Side-chain swaps in a nanobody against ZapA

The target is cell division protein ZapA from Acetobacteraceae.

Target sequence: MGQVSIRLNGYVYNVGCQDGEEAHLYDMARHVEGWLQRARTLGGAASESKTLMMAALLMADEIFELKRRQISPQAETQIQQAEQLLRLEGARQDRLARLAGQAELLAAELERAS

Starting nanobody, numbered sequentially along the chain: EVQLVESGGGVVQPGGSLRLSCAASGFTSRNGVMYWYRQAAGIERELIASIVGRVLRNYVDSVKGRFTISRDNSENTMYLQMNSLRAEDTGLYYCARREFGEDPDLPPKVYWGQGTLVTVSS

All structures and binding outcomes described here are computed predictions, not measurements.

1. We begin with N58Y, and predicted binding improves. In the binder's CDR2, Asn58 lies against target Leu42 and hydrogen-bonds to its backbone. Tyrosine gives up that bond but covers target Leu42, Gly43 and Gly44, probably because glycines leave an open surface that suits a flat ring. Elsewhere, binder Arg30 gains a salt bridge to target Glu62, and binder Tyr35 settles against target Thr41. This variant becomes the parent.

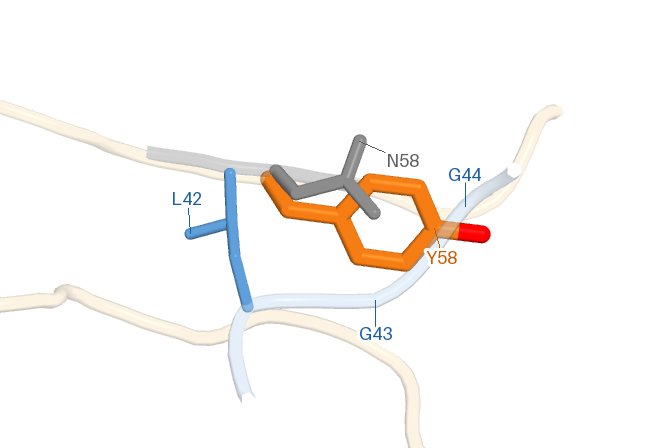
N58Y beside target Leu42, Gly43 and Gly44, with the old binder laid onto the new pose, the old side chain gray, the new one orange and target residues blue. The close-ups each come from a single predicted structure, whose polar contacts are dashed; the text goes by what most predictions agree on, which may be fewer bonds.

2. S50D, D105K and P108S together probably impair binding severely. In the parent, binder Ser50 hydrogen-bonds to the backbone of target Leu42, binder Asp105 pairs with target Arg30, and binder Pro108 has no stable contact. The variant cannot be placed reliably. A carboxylate against the backbone or a lysine facing arginine could each be costly, but their effects are not separated.

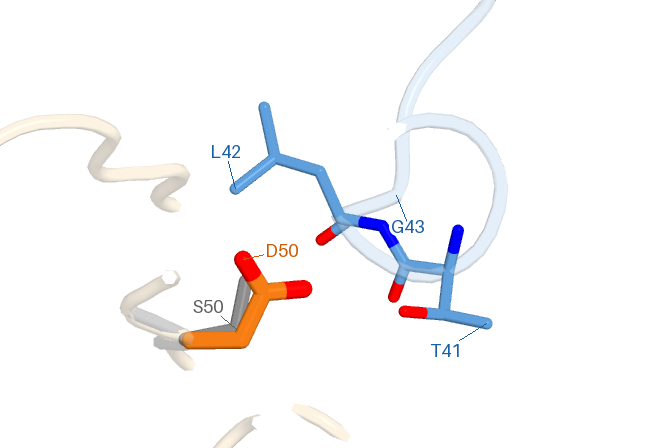
S50D near target Thr41, Leu42 and Gly43, with the variant laid onto the parent's pose.

3. For G53N, the binding outlook is likely neutral. Gly53 in CDR2 only grazes target Leu58, and asparagine adds equally faint contact with target Trp35 and Asp61. There seems to be room for a side chain here, but the amide finds no firm partner. The parent stays.

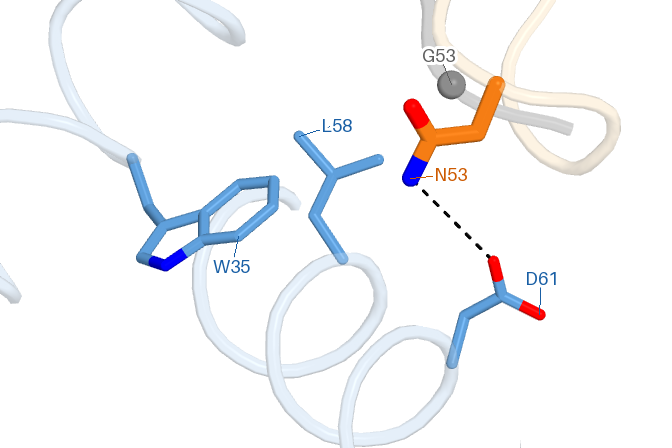
G53N with target Trp35, Leu58 and Asp61.

4. Next is F100L, and predicted binding worsens sharply. Phe100 in CDR3 rests on Gln37, Arg38 and Thr41 along a target helix, whereas the leucine variant has no dependable binding mode. Hydrophobicity alone appears insufficient, and the broad ring may be what fits across these side chains.

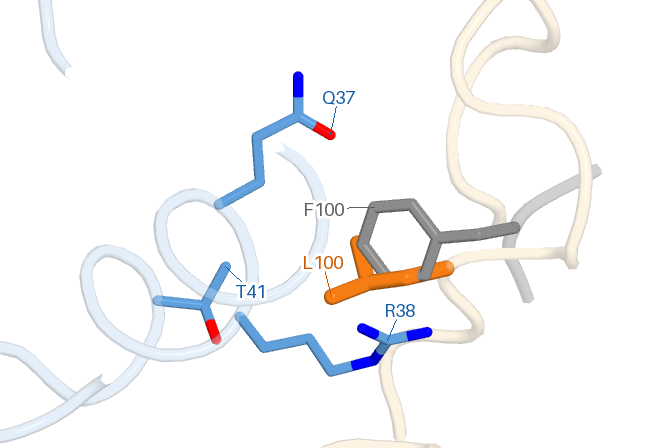
F100L with target Gln37, Arg38 and Thr41.

5. Combining V52A, Y58G and R98Q probably brings a large impairment. In the parent, binder Val52 contacts target Arg38, Leu42 and Leu58, binder Tyr58 covers the target's glycine loop, and Arg98 in CDR3 leans on target Thr41. With all three shortened, no convincing complex emerges, and the loss cannot be assigned to any one swap.

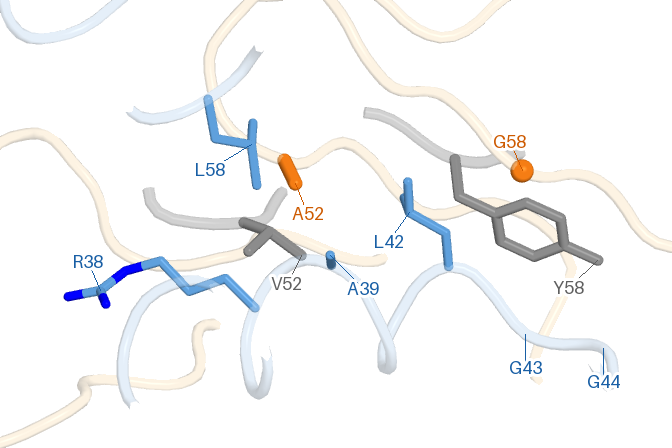
V52A and Y58G with target Arg38, Ala39, Leu42, Gly43, Gly44 and Leu58.

6. For V52A alone, the binding outlook is likely positive. Alanine keeps target Leu58 but loses valine's contacts with Arg38 and Leu42. Meanwhile binder Arg54 gains a backbone hydrogen bond with target Asp61, and binder Val55 reaches target Leu57, suggesting that less bulk lets CDR2 seat better. This swap by itself therefore does not explain variant 5, and it is carried into the new parent.

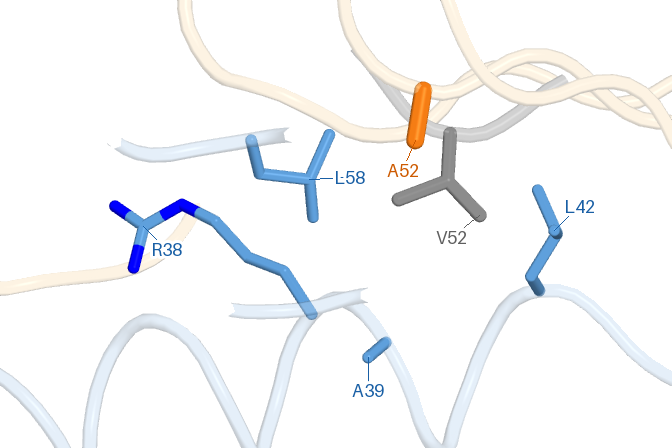
V52A with target Arg38, Ala39, Leu42 and Leu58.

7. Turning to Y58L, modelled binding worsens. Leucine still meets target Leu42 and Gly43 but no longer reaches Gly44, while binder Arg30 picks up contact with target Arg69. As the comparison with asparagine suggested, the reach and flat face of a ring seem to suit this loop.

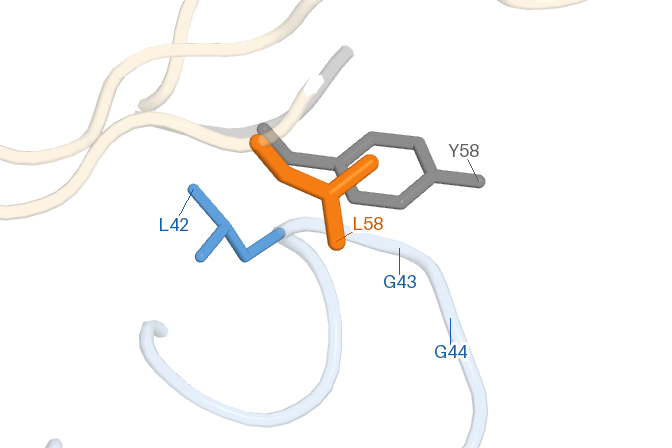
Y58L with target Leu42, Gly43 and Gly44.

8. M34L, Y58F and R98V together are a probable impairment. Binder position 34 makes no lasting contact before or after, and phenylalanine preserves tyrosine's contacts. Valine loses the arginine's contact with target Thr41, and binder Leu106 loses its backbone hydrogen bond to target Gln37. That casts suspicion on R98V without isolating it.

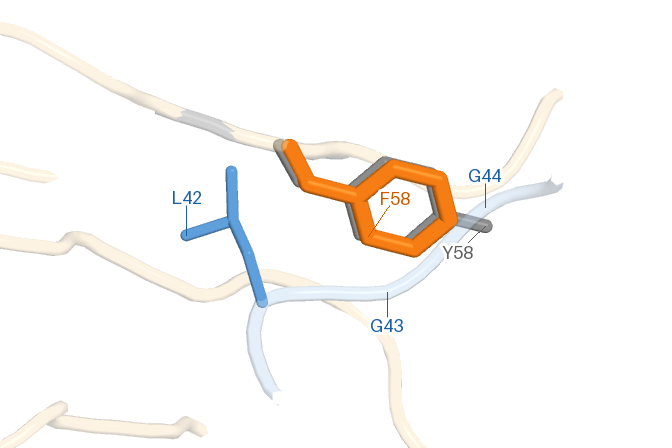
Y58F with target Leu42, Gly43 and Gly44.

9. For R98W, the binding outlook is likely negative. Tryptophan lies against target Thr41 just as arginine does, and binder Arg30 gains contact with target Arg69, so the contacts do not explain the loss. Arginine's charge or flexibility may matter at the base of CDR3.

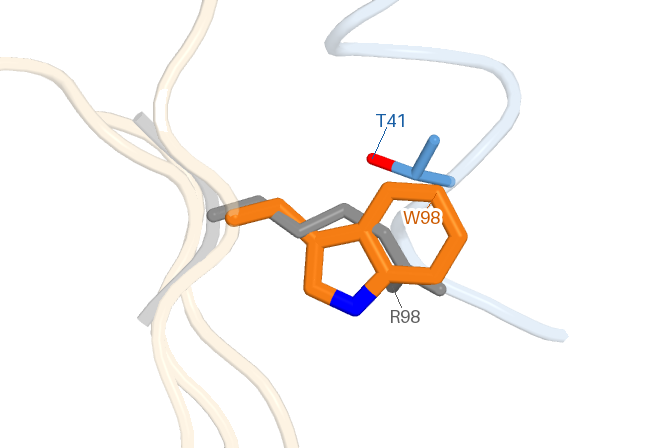
R98W with target Thr41.

10. With N31L, Y58G and E102P, predicted binding falls steeply. Binder Leu31 keeps asparagine's contact with target Trp35 and its backbone hydrogen bond to target Arg38, while binder Pro102 newly brushes target Arg30. Glycine at binder position 58 abandons target Gly43 and Gly44 and scarcely reaches Leu42. Binder Ala52 and Leu56 now meet that leucine, but binder Val55 loses target Leu57. The missing ring is a plausible cause, though it is not tested alone.

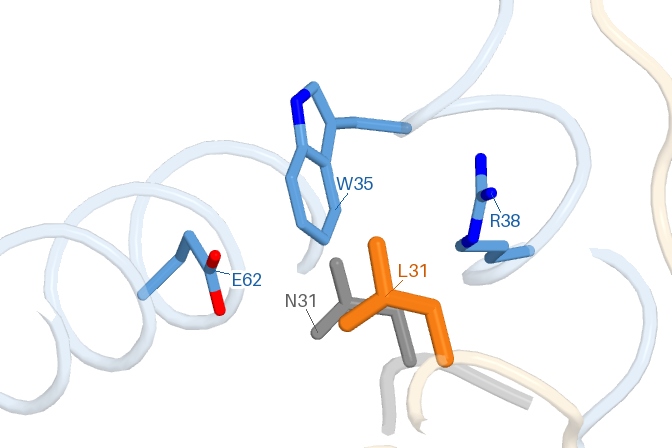
N31L with target Trp35, Arg38 and Glu62.

11. G32A, E102P and P108S together are a probable improvement. Before and after, binder positions 32 and 102 have no stable target contact and 108 only skims target Gln37. The changes lie elsewhere: binder Val33 and Leu56 close onto target Leu42, and binder Arg54 settles on target Asp61 while escaping the like charge of target Arg68. Binder Phe100 loses target Thr41. Altered loop shape may be responsible, but no single swap can be credited. All three enter the parent.

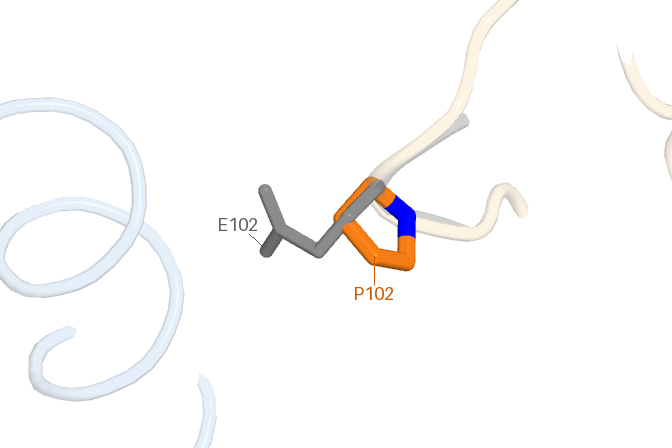
E102P, with the old binder laid onto the new pose and no target residue near enough to draw.

12. For Y58F alone, the binding outlook is likely neutral. The ring still spans target Leu42, Gly43 and Gly44, and binder Phe100 regains target Thr41. The hydroxyl thus looks dispensable, which points to the other swaps in variant 8, although the parent has since changed. Tyrosine is retained.

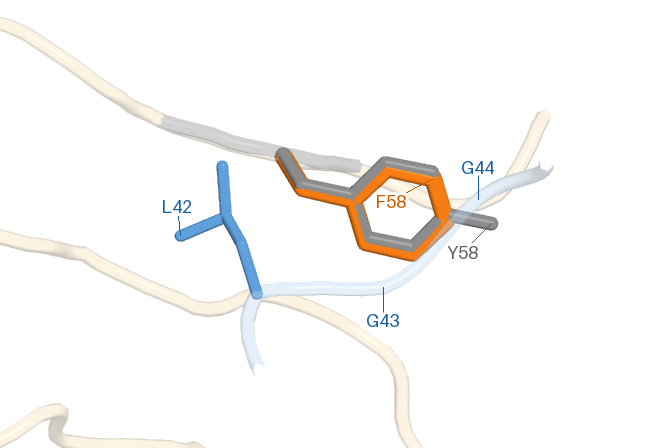
Y58F with target Leu42, Gly43 and Gly44.

13. Next come S50Y, R98V and L106A, and predicted binding worsens greatly. In the parent, these positions engage target Leu42, Thr41 and Gln37 respectively, but the variant finds no trustworthy placement. Tyrosine may be too large for the space where serine bonds to the target backbone, although the other swaps could also contribute.

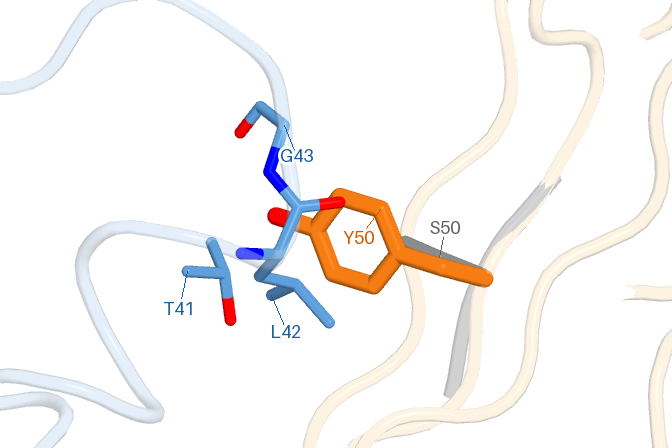
S50Y near target Thr41, Leu42 and Gly43, with the variant laid onto the parent's pose.

14. R98Y probably impairs binding severely. Tyrosine maintains the contact with target Thr41, but further along CDR3, Pro104 loses target Glu33 and Leu106 loses its backbone bond to target Gln37. Binder Arg54 also comes near target Arg68 again. A ring at position 98 may disturb how the rest of CDR3 lies.

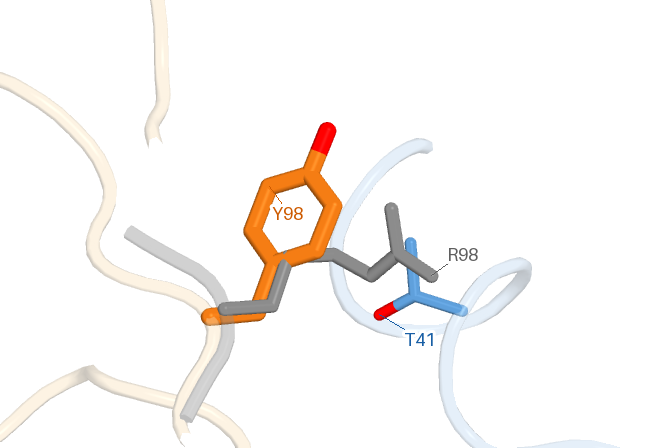
R98Y with target Thr41.

15. For S29D, the expected effect on binding is neutral. Ser29 in CDR1 has no regular partner, whereas aspartate forms a salt bridge with target Arg38. Binder Phe100 regains target Thr41, and the backbone bond to target Gln37 passes from binder Leu106 to Pro104. The new charge pair may only repay the cost of shedding water, and the swap is not kept.

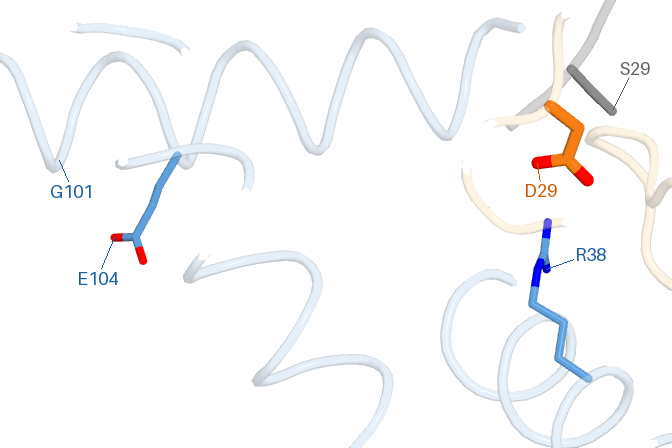
S29D with target Arg38, Gly101 and Glu104.

16. With F27M, L56Y and L106N, modelled binding is much poorer. Binder position 27 still lacks a stable contact, and 106 keeps its backbone bond to target Gln37. Binder Leu56 nestles among target Leu42, Met54, Leu57 and Leu58; tyrosine adds a hydrogen bond to the Leu42 backbone but loses Leu57 and Leu58. Binder Asn31, Ser50 and Ala52 also lose packing. This hydrophobic patch may fit leucine better, though the swap is not isolated.

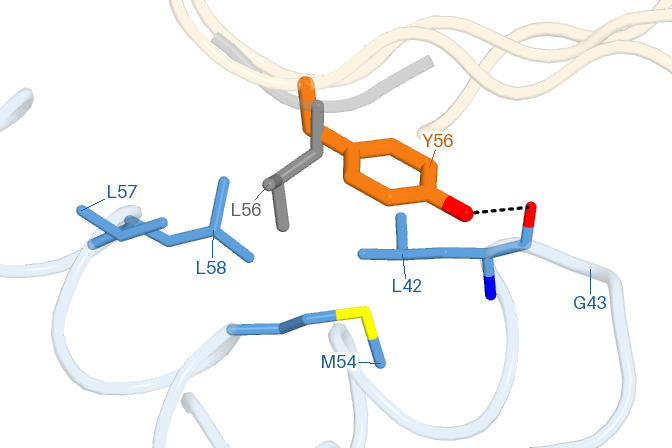
L56Y with target Leu42, Gly43, Met54, Leu57 and Leu58.

17. R98H is a probable impairment. Histidine still contacts target Thr41, binder Phe100 regains it, and the backbone bond to target Gln37 moves from binder Leu106 to Pro104. The same rearrangement is harmless in variant 15, so it hardly explains the loss. With three different rings faring worse, a long, flexible, positive side chain seems preferred.

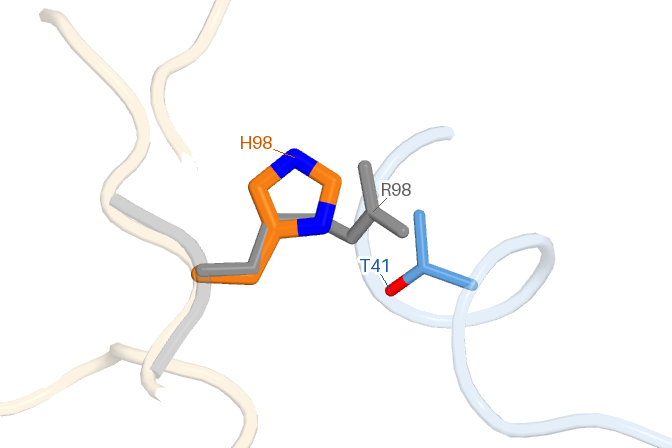
R98H with target Thr41.

18. For F100D, the binding outlook is likely negative. Aspartate trades the ring's packing against target Gln37 and Arg38 for a salt bridge to Arg38, and the nanobody shifts. Binder Leu56 loses target Leu42, binder Asp103 loses its salt bridge to target Arg30, and binder Pro104 loses target Glu33. Together with F100L, this suggests that the ring helps position the binder.

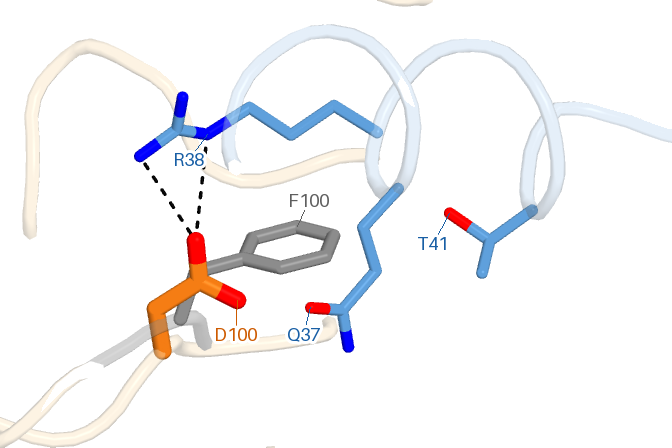
F100D with target Gln37, Arg38 and Thr41.

19. With R57K, predicted binding holds. Either side chain at this CDR2 position makes only glancing contact with target Leu42. Binder Phe100 regains target Thr41, while binder Arg54 loses its packing against target Asp61. A swap that preserves charge at so marginal a contact apparently matters little, and the parent stays.

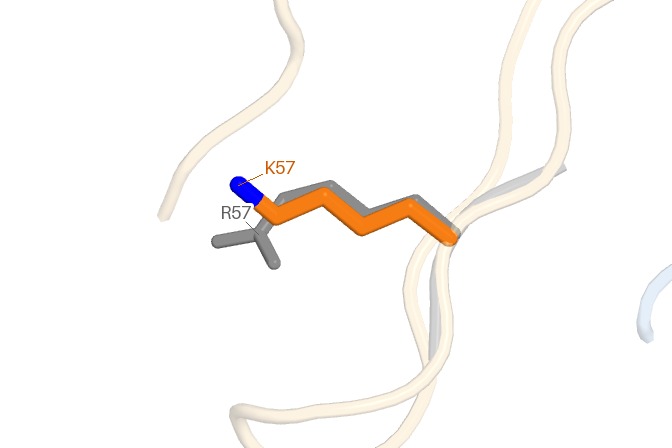
R57K, with no target residue near enough to draw.

The best design overall is variant 11, which carries G32A, V52A, N58Y, E102P and P108S. It is predicted to bind far better than the starting nanobody, with moderate confidence in the modelled interface.

Final sequence: EVQLVESGGGVVQPGGSLRLSCAASGFTSRNAVMYWYRQAAGIERELIASIAGRVLRYYVDSVKGRFTISRDNSENTMYLQMNSLRAEDTGLYYCARREFGPDPDLPSKVYWGQGTLVTVSS

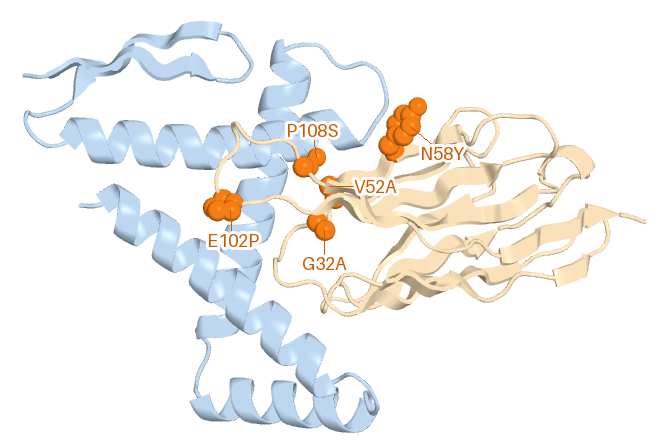
The whole final complex, with the target pale blue, the binder pale orange and the side chains that differ from the start as orange spheres.

The predictions favor a binder that fits closely around target Leu42 and the surfaces beside it. In CDR2, that means tyrosine or phenylalanine at 58 to cover target Gly43 and Gly44, and alanine in preference to valine at 52. They also favor keeping binder Ser50 against the target backbone and binder Leu56 in the patch formed by target Leu42, Met54, Leu57 and Leu58, though both preferences rest on combined swaps.

In CDR3, the predictions favor Arg98 against target Thr41 and Phe100 across target Gln37 and Arg38. Salt bridges flank this core in the model: binder Asp103 and Asp105 pair with target Arg30, binder Arg54 with target Asp61, and binder Arg30 with target Glu62, although none is tested alone. Loop positions with little direct contact are also worth varying, since they may improve how their neighbors sit.

The predictions argue against removing the ring at binder position 58 or 100, or introducing one at 98. They give no reward for an added salt bridge as such, and at position 100 they favor aromatic packing over a new charge pair.